Designing a minibinder against ABC-three component system middle component 2

This site poses a problem of mixed chemistry: a binder has to cover exposed hydrophobic side chains while accommodating the charged and polar groups around them. The target was ABC-three component system middle component 2 from Actinomycetaceae, possibly a single domain of it, and the binder was an 85-residue miniprotein. All structures and outcomes here were computed predictions, with no experimental check.

Target sequence: MTIRNLYNTDLSLASRITMILAARPHLARTQRMLVAIDFMATNAANFGMYSTNLHGNSIYSASELATRTQQIHQGIRFAVTRGLIDPQTTPTGIRFKINTTGEQFSRQLMNQYASEFRRAVESILPFVDSHSEDEVIKQVERQGLGTPEEGER

Starting binder: NKEIEIIKNEIKPLKIPLTDPYLPIIDLEYEIETVEKKESKDKKKKEKKIKKLKAENKVETKEAKVLEKEVKKLKKKLKKLEKKQ

Here is the predicted structure of the unmutated complex.
């Protein structure tokens, strides 16, 4: 098992999702927002919001964002089926909110990675809280499509 | 006590499938996002696929909402009967 695989197991993905939702336990979030928050938190230095990137410094591509979307989808399914988060149907789509079991699970995550991930999430949440979903997702998609900005022509 | 047991038995199978009605919705929204982001040379085919998936997702969402309402009514009825104990 490689170090990269430890970050992307179903349990690891569900753990990150519960930590994201536990930071604002009254909010239900879409899959797209969970992808965006997770992407920014693991790459917070690239977004100017934290001093380090949790998964190393890399140039992101469209394939990495698509992989992250697949991973978050797997993590959401795991968290829902284990009763850690509650799905909510809304007119604009399904959303996920942490429940009491998920909050308890999140609090039991006490290793160094979990502590750093929570700090990274807290560093990006002011941006998330002050912007629309579309604005946040556009910021991530601009970075995740991932070439450093070249001059446009 | 007998009414409570009847209601608990009605709720028991609904507890097991409470997440099951949402799984198709979760999967359809992931598939829609994947198709939307995928570069496609045939825009007409891509648009038809997205429209079909969104229509399926609407059906699944309506069915999940019906089950949510039924479960909520049964839980409320059970809570009232347990208070009278």
């Amino acid at each position: 098992m490689t170090i990269r695989n430890l970050y992307n197991t179903d349990l690891s993905l569900a753990s990150r999702i519960t930590m994201i939702l536990a930071a604002r336990p009254h909010l239900a979030r879409t899959q797209r927002m969970l992808v965006a928050i997770d992407f920014m938190a693991t790459n917070a230095a690239n977004f100017g919001m934290y001093s380090t990137n949790l998964h190393g410094n890399s140039i992101y591509s469209a394939s990495e964002l698509a992989t992250r979307t697949q991973q978050i989808h797997q993590g959401i399914r795991f968290a829902v089926t284990r009763g850690l988060i509650d799905p909510q149907t809304t007119p604009t789509g399904i959303r996920f909110k942490i429940n009491t079991t998920g909050e308890q699970f999140s609090r039991q995550l006490m290793n160094q990675y979990a502590s750093e991930f929570r700090r990274a999430v807290e560093s990006i949440l002011p941006f998330v809280d002050s912007h629309s979903e579309d604005e946040v997702i556009k910021q991530v998609e601009r970075q995740g499509l991932g070439t450093p900005e070249e001059g446009e022509r | 006590n007998k009414e409570i047991e009847i209601i608990k038995n009605e709720i028991k199978p609904l507890k097991i499938p409470l997440t099951d009605p949402y799984l198709p919705i979760i999967d359809l929204e992931y598939e829609i996002e994947t198709v939307e982001k995928k570069e496609s040379k045939d825009k007409k085919k891509k648009e038809k696929k997205i429209k079909k998936l969104k229509a399926e997702n609407k059906v699944e969402t309506k069915e999940a909402k019906v089950l949510e309402k039924e479960v909520k009514k049964l839980k409320k009825k059970l809570k009232k009967l347990e208070k009278k104990q």

In the starting model, the binder's first helix supplied most of the interface. Its Y22, I25 and I26 covered a patch including target I76, I94 and F96, while L23 and D27 met target R77. Further along, binder Y30 lay against a target helix, and E33 and K37 reached target R32 and E141, respectively. Each variant was built on the baseline, meaning the best design up to that point.

1. The first variant combined P to A at position 24, D to H at 27, E to H at 33 and K to E at 75, and was predicted to be deleterious. Binder D27 had formed a hydrogen bond with target H73 and a salt bridge with R77, while E33 had engaged target Q31 and R32. The variant could not be placed reliably. Removing carboxylates beside two arginines was a plausible cause, although no mutation was isolated.

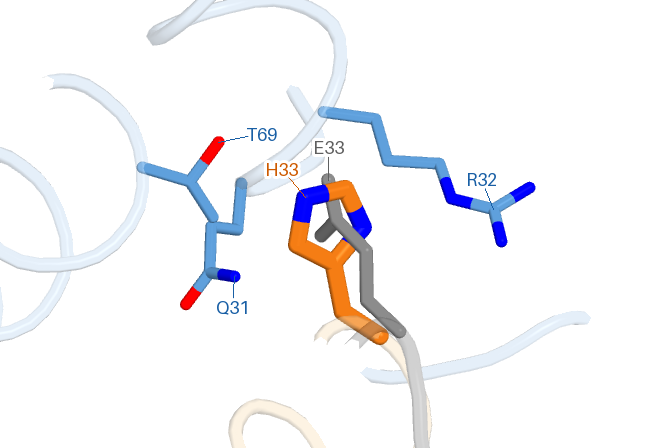
E to H at position 33, overlaid on the earlier pose, with the old side chain gray, the new one orange, and target Q31, R32 and T69 blue. These views use one predicted model apiece and draw its polar contacts as dashes; a bond that most other predictions lack is treated as absent in the text.

2. Changing K to L at position 12 and K to A at 84 gave a predicted loss. Neither lysine, one on each helix, had held a steady contact with the target, yet the binding geometry became uncertain. The contacts did not explain this.

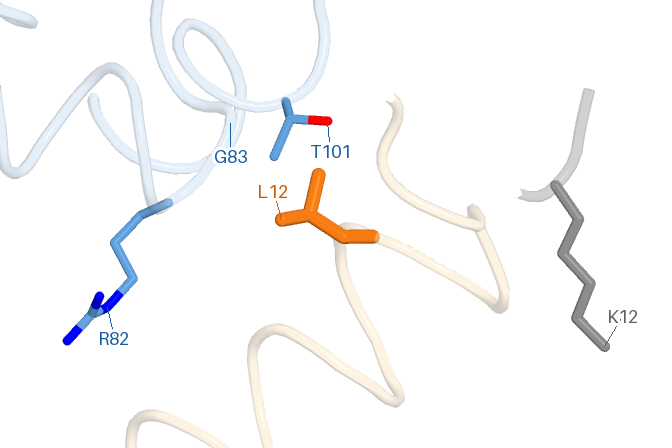
K to L at position 12, superimposed on the earlier pose near target R82, G83 and T101.

3. With E to S at position 33 and K to D at 37, the design was inferior by the score. No dependable arrangement of the complex emerged. Serine was probably too short to replace glutamate against target Q31 and R32, and aspartate put a negative charge where lysine had paired with target E141. Either could have contributed.

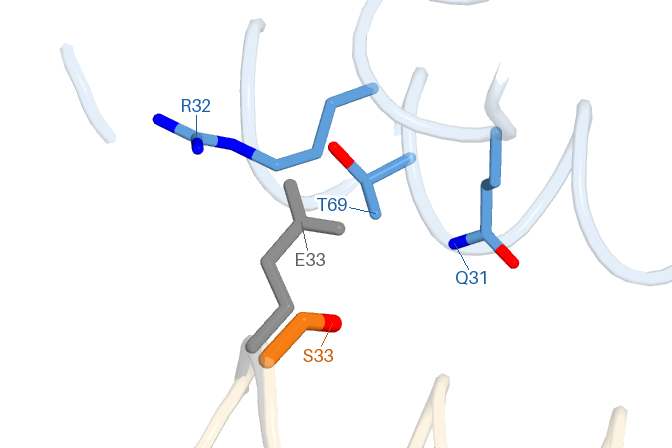
E to S at position 33, with target Q31, R32 and T69.

4. Y to Q at position 30 together with E to H at 33 was predicted to be deleterious. The tyrosine had rested against target T69, Q70 and H73, offering a broad face that glutamine lacks. The variant had no convincing placement, but the loss of the ring could not be separated from the loss of the acid beside target R32.

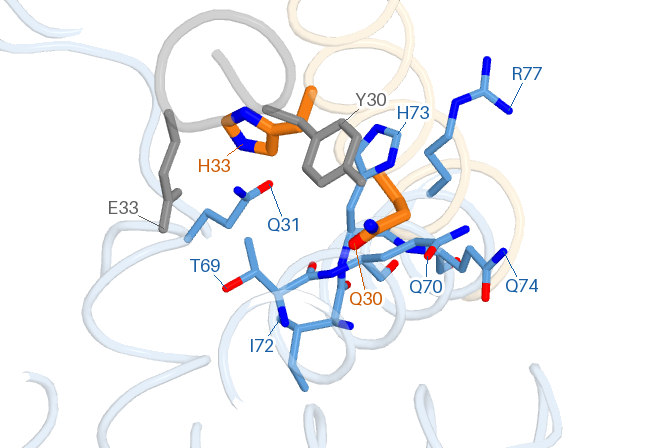
Y to Q at position 30 and E to H at 33, overlaid on the earlier pose, with target residues including Q31, T69, Q70 and H73.

5. The combination of E to Q at position 10, K to L at 12, and K to E at both 48 and 75 was a predicted gain and became the baseline. None of these residues steadily touched the target before or after. The lower positive charge may have suited a lysine-rich binder approaching target arginines. The mutations at 12 and 75 had each appeared in a losing variant, showing how little a group's outcome can say about one member.

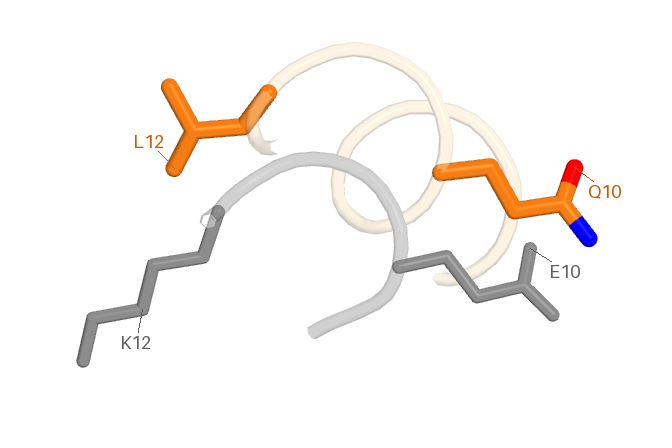
E to Q at position 10 and K to L at 12, with no target residue close enough to draw.

6. V to P at position 66 was superior by the score and was kept. This second-helix position had no lasting target contact with either side chain. Elsewhere, binder K15 gained a salt bridge with target D86, binder E75 came near that same acid, and binder K65 stopped resting on target T89. Proline tends to bend or interrupt helices, so it may have adjusted the fit enough to outweigh the like-charge approach.

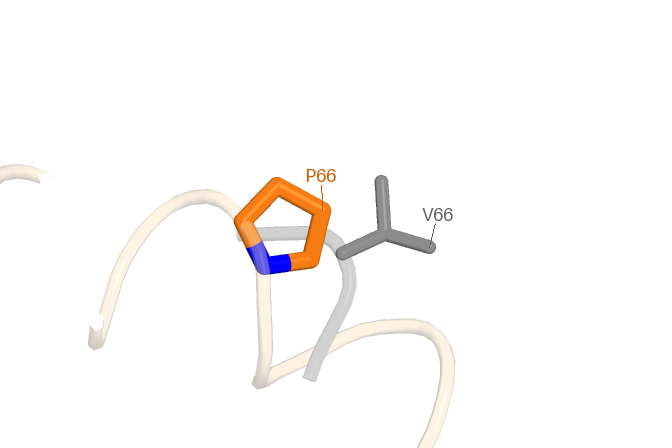
V to P at position 66, with no target residue in drawing range.

7. Next, P to A at position 13 was predicted to be beneficial and joined the baseline. Neither residue engaged the target. Alanine restores a backbone hydrogen bond donor and favors helices, so a more regular first helix was a reasonable inference.

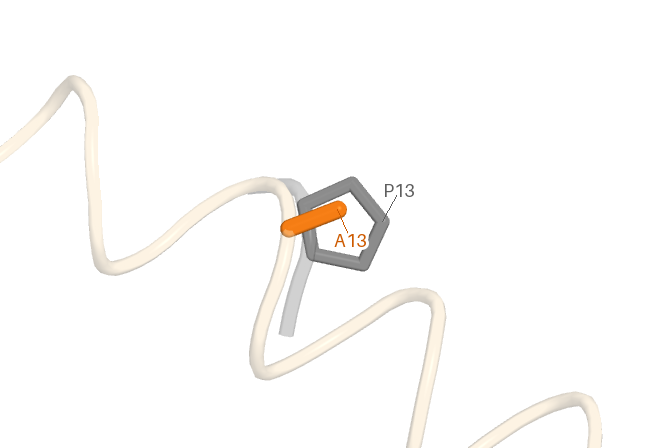
P to A at position 13, with no target residue near enough to show.

8. A variant carrying L to Y at position 23, E to A at 33, K to R at 65 and E to Q at 68 produced a large predicted loss. In the baseline, binder L23 lay against target R77 and E33 paired with target R32. Binder K65 grazed target T89, while E68 hydrogen-bonded to its side chain and backbone. The variant had no trustworthy docking geometry, perhaps because it added bulk at one contact and removed charge from two others.

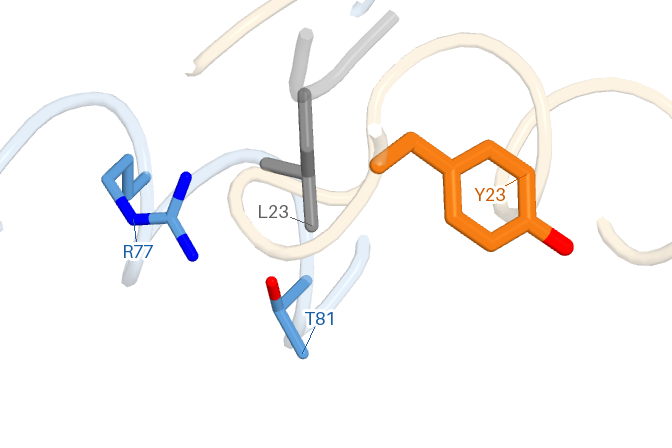
L to Y at position 23, laid over the earlier pose beside target R77 and T81.

9. L to N at position 28 with K to Q at 38 was superior by the score, and both were carried forward. Position 28 lay in the first helix and 38 in a loop, and neither had a steady target partner before or after. The only contact change was that binder E29 no longer leaned on target G93, which left the gain unexplained.

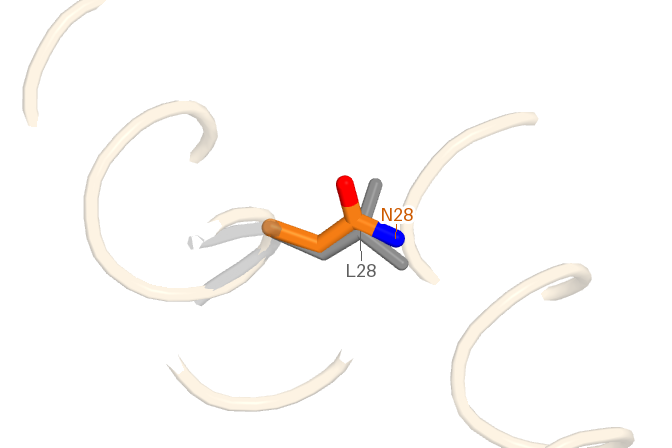
L to N at position 28, with no target residue close enough to include.

10. E to Q at position 70 of the binder was predicted to be neutral and was not retained. Both side chains stayed out of steady contact with the target. Binder Y22 picked up packing against target T89, without an evident benefit.

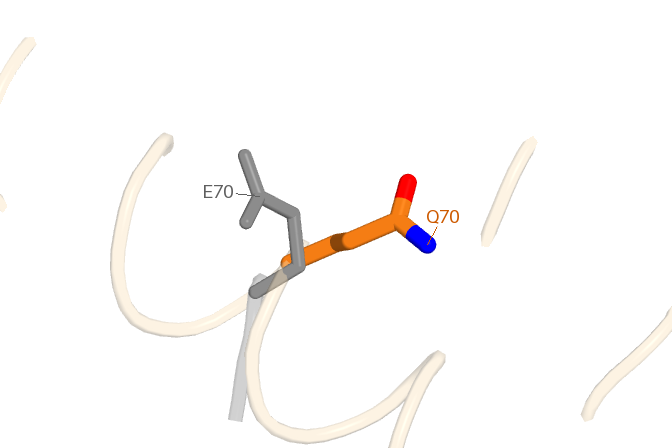
E to Q at binder position 70, with the target outside drawing range.

11. Combining Y to M at position 30, E to D at 33, K to Y at 37 and E to D at 68 was predicted to be strongly deleterious. The binder could no longer be positioned with confidence. It had lost the ring against target T69, Q70 and H73, along with the charge that paired with target E141. Both aspartates kept their charge but may have fallen short of target R32 and T89. The individual costs remained unknown.

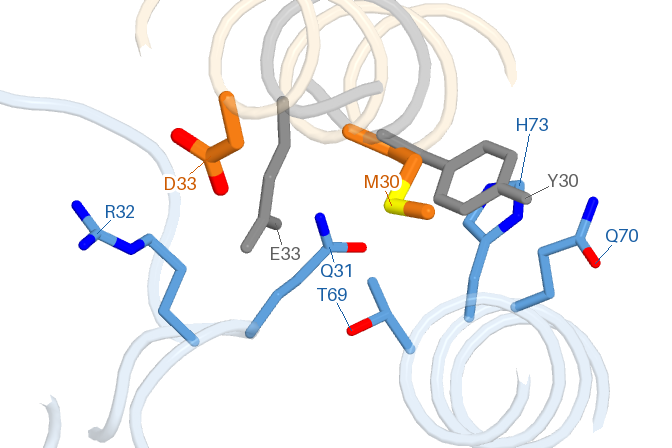
Y to M at position 30 and E to D at 33, with target Q31, R32, T69, Q70 and H73.

12. On its own, E to N at position 68 was inferior by the score. The glutamate had packed against target T89 and hydrogen-bonded to it, whereas the shorter, neutral asparagine held no steady contact. Binder Y22 and E29 also lost their hydrogen bonds to the target backbone at P87 and I94, and binder E33 lost its salt bridge with target R32. New packing of binder I26 on target V80 did not compensate. This suggested that E68 helped seat the first helix as well as its own.

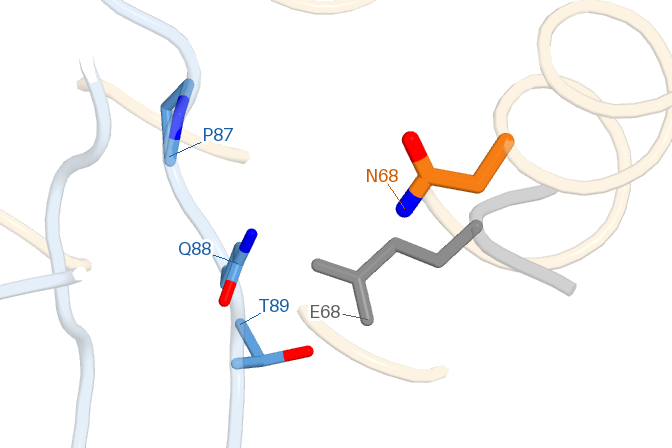
E to N at position 68, with target P87, Q88 and T89.

13. P to I at position 21 plus K to R at 65 brought a predicted loss. Position 21 stayed off the interface, but binder K65 had by now been hydrogen-bonding to target T89, and arginine did not take over. The binder shifted, bringing its L12 against target G83 and its K15 against target D86 and P87. Meanwhile, binder Y22 lost its hydrogen bond to P87, and binder L23 and I26 left target T81 and I76, respectively. Either mutation could have driven the shift.

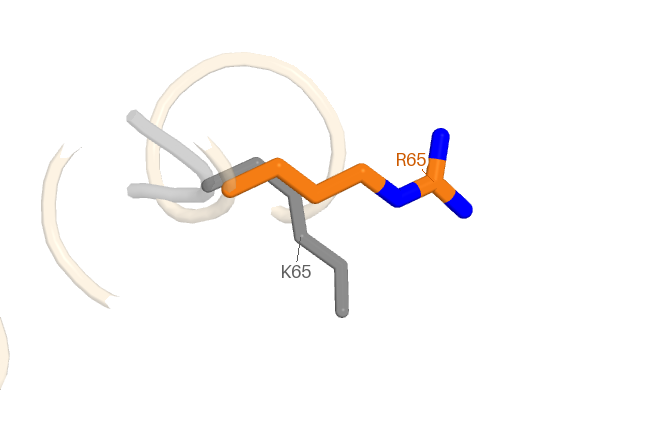
K to R at position 65, with the old binder overlaid on the new pose and no target residue close enough to draw.

14. Mutating I to V at position 25, Y to K at 30, A to Q at 64 and E to Y at 75 left the design far inferior by the score. Its placement on the target was unresolved. Valine offered less surface to target I94, lysine replaced the ring beside target H73, and glutamine added bulk where alanine had just brushed target T89. Any relief from removing the acid near target D86 was apparently outweighed.

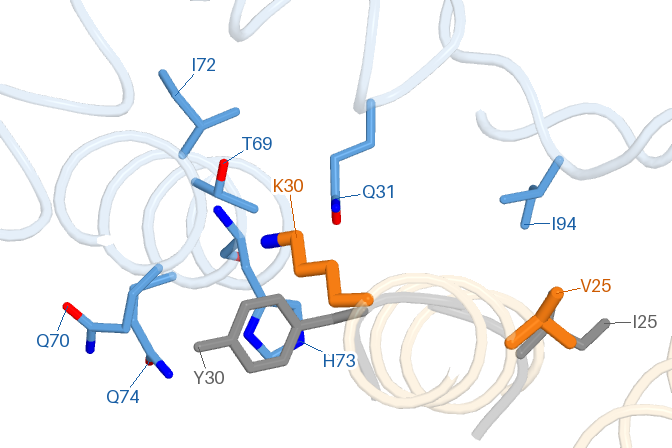
Y to K at position 30 and I to V at 25, overlaid on the earlier pose, with target residues including T69, Q70, H73 and I94.

15. K to I at position 2 left the score essentially unchanged, so the baseline stood. Neither side chain made a persistent target contact, consistent with a tolerant position at the start of the first helix.

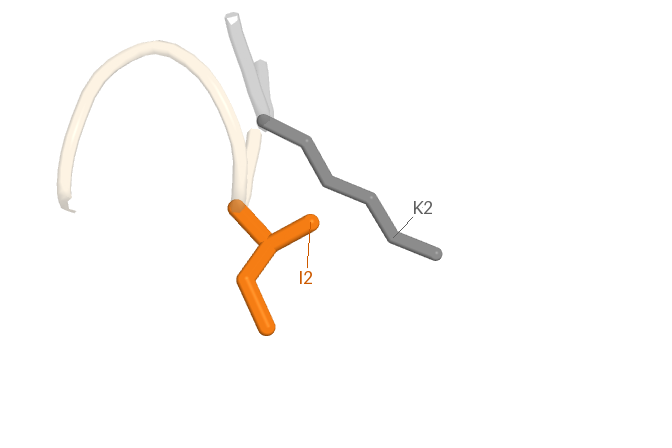
K to I at position 2, with no target residue nearby to show.

16. The pair N to E at position 9 and E to D at 31 was predicted to be neutral and was not adopted. Both binder positions remained outside the interface. Binder E33 lost its salt bridge with target R32, suggesting that this particular pairing was dispensable in this setting.

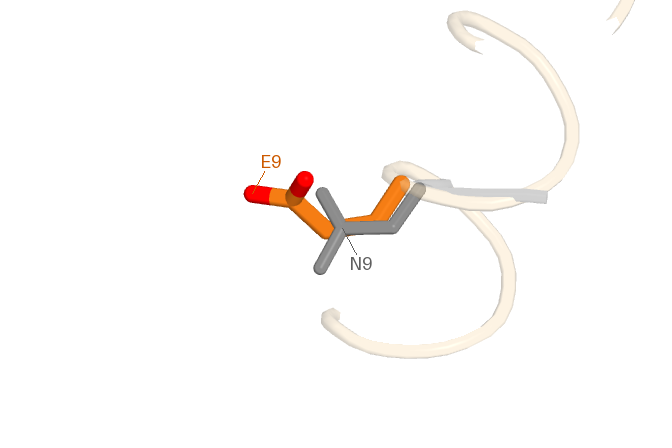
N to E at position 9, with no target residue within drawing distance.

17. L to E at position 23 with I to M at 26 caused a large predicted loss. Leucine had packed against target R77 and T81, while glutamate only skimmed R77 and formed no salt bridge despite the opposite charge. Methionine kept the contact with target F96 but exchanged I76 for R77. Poorer hydrophobic packing was the likely cost, though it could not be assigned to one mutation.

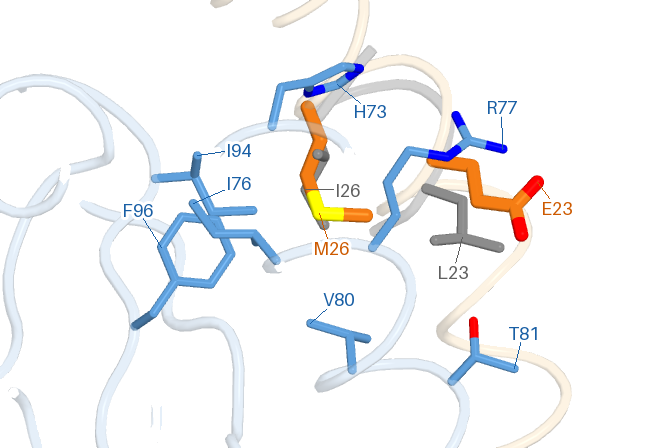
I to M at position 26 and L to E at 23, with target residues including I76, R77, T81 and F96.

The best design was variant 9, which was far superior to the start by the score. It accumulated the mutations of variants 5, 6, 7 and 9.

Final binder: NKEIEIIKNQILALKIPLTDPYLPIIDNEYEIETVEKQESKDKKKKEEKIKKLKAENKVETKEAKPLEKEVKKLEKKLKKLEKKQ

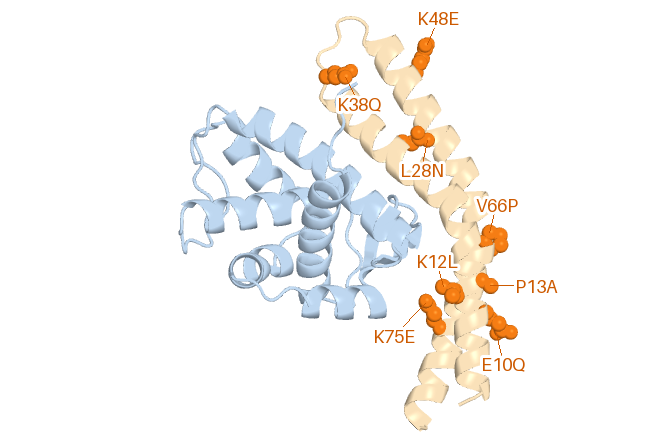
The final complex, with the target pale blue, the binder pale orange, and side chains that differ from the start as orange spheres.

Taken together, the predictions favored a first helix with a hydrophobic center: binder Y22 and I25 against target I94, L23 against target R77 and T81, I26 against target I76 and F96, and an aromatic Y30 across target T69, Q70 and H73. Polar partners surrounded it, with binder acids at 27 and 33 facing target R77 and R32, E29 bonding to the target backbone at I94, and lysines at 15 and 37 facing target D86 and E141. On the second helix, T61, K65 and E68 gathered around target T89. Of these, only E68 was mutated alone, and glutamate was preferred to asparagine. Support for the others came from modelled contacts or combined mutations.

The predictions argued against variants that put charge into the hydrophobic center, removed the ring at 30, or shortened or neutralized the contacting acids. Every retained mutation lay at a position without steady target contact, so the favored approach was to preserve the binding face and adjust the charge and helix shape of the scaffold behind it.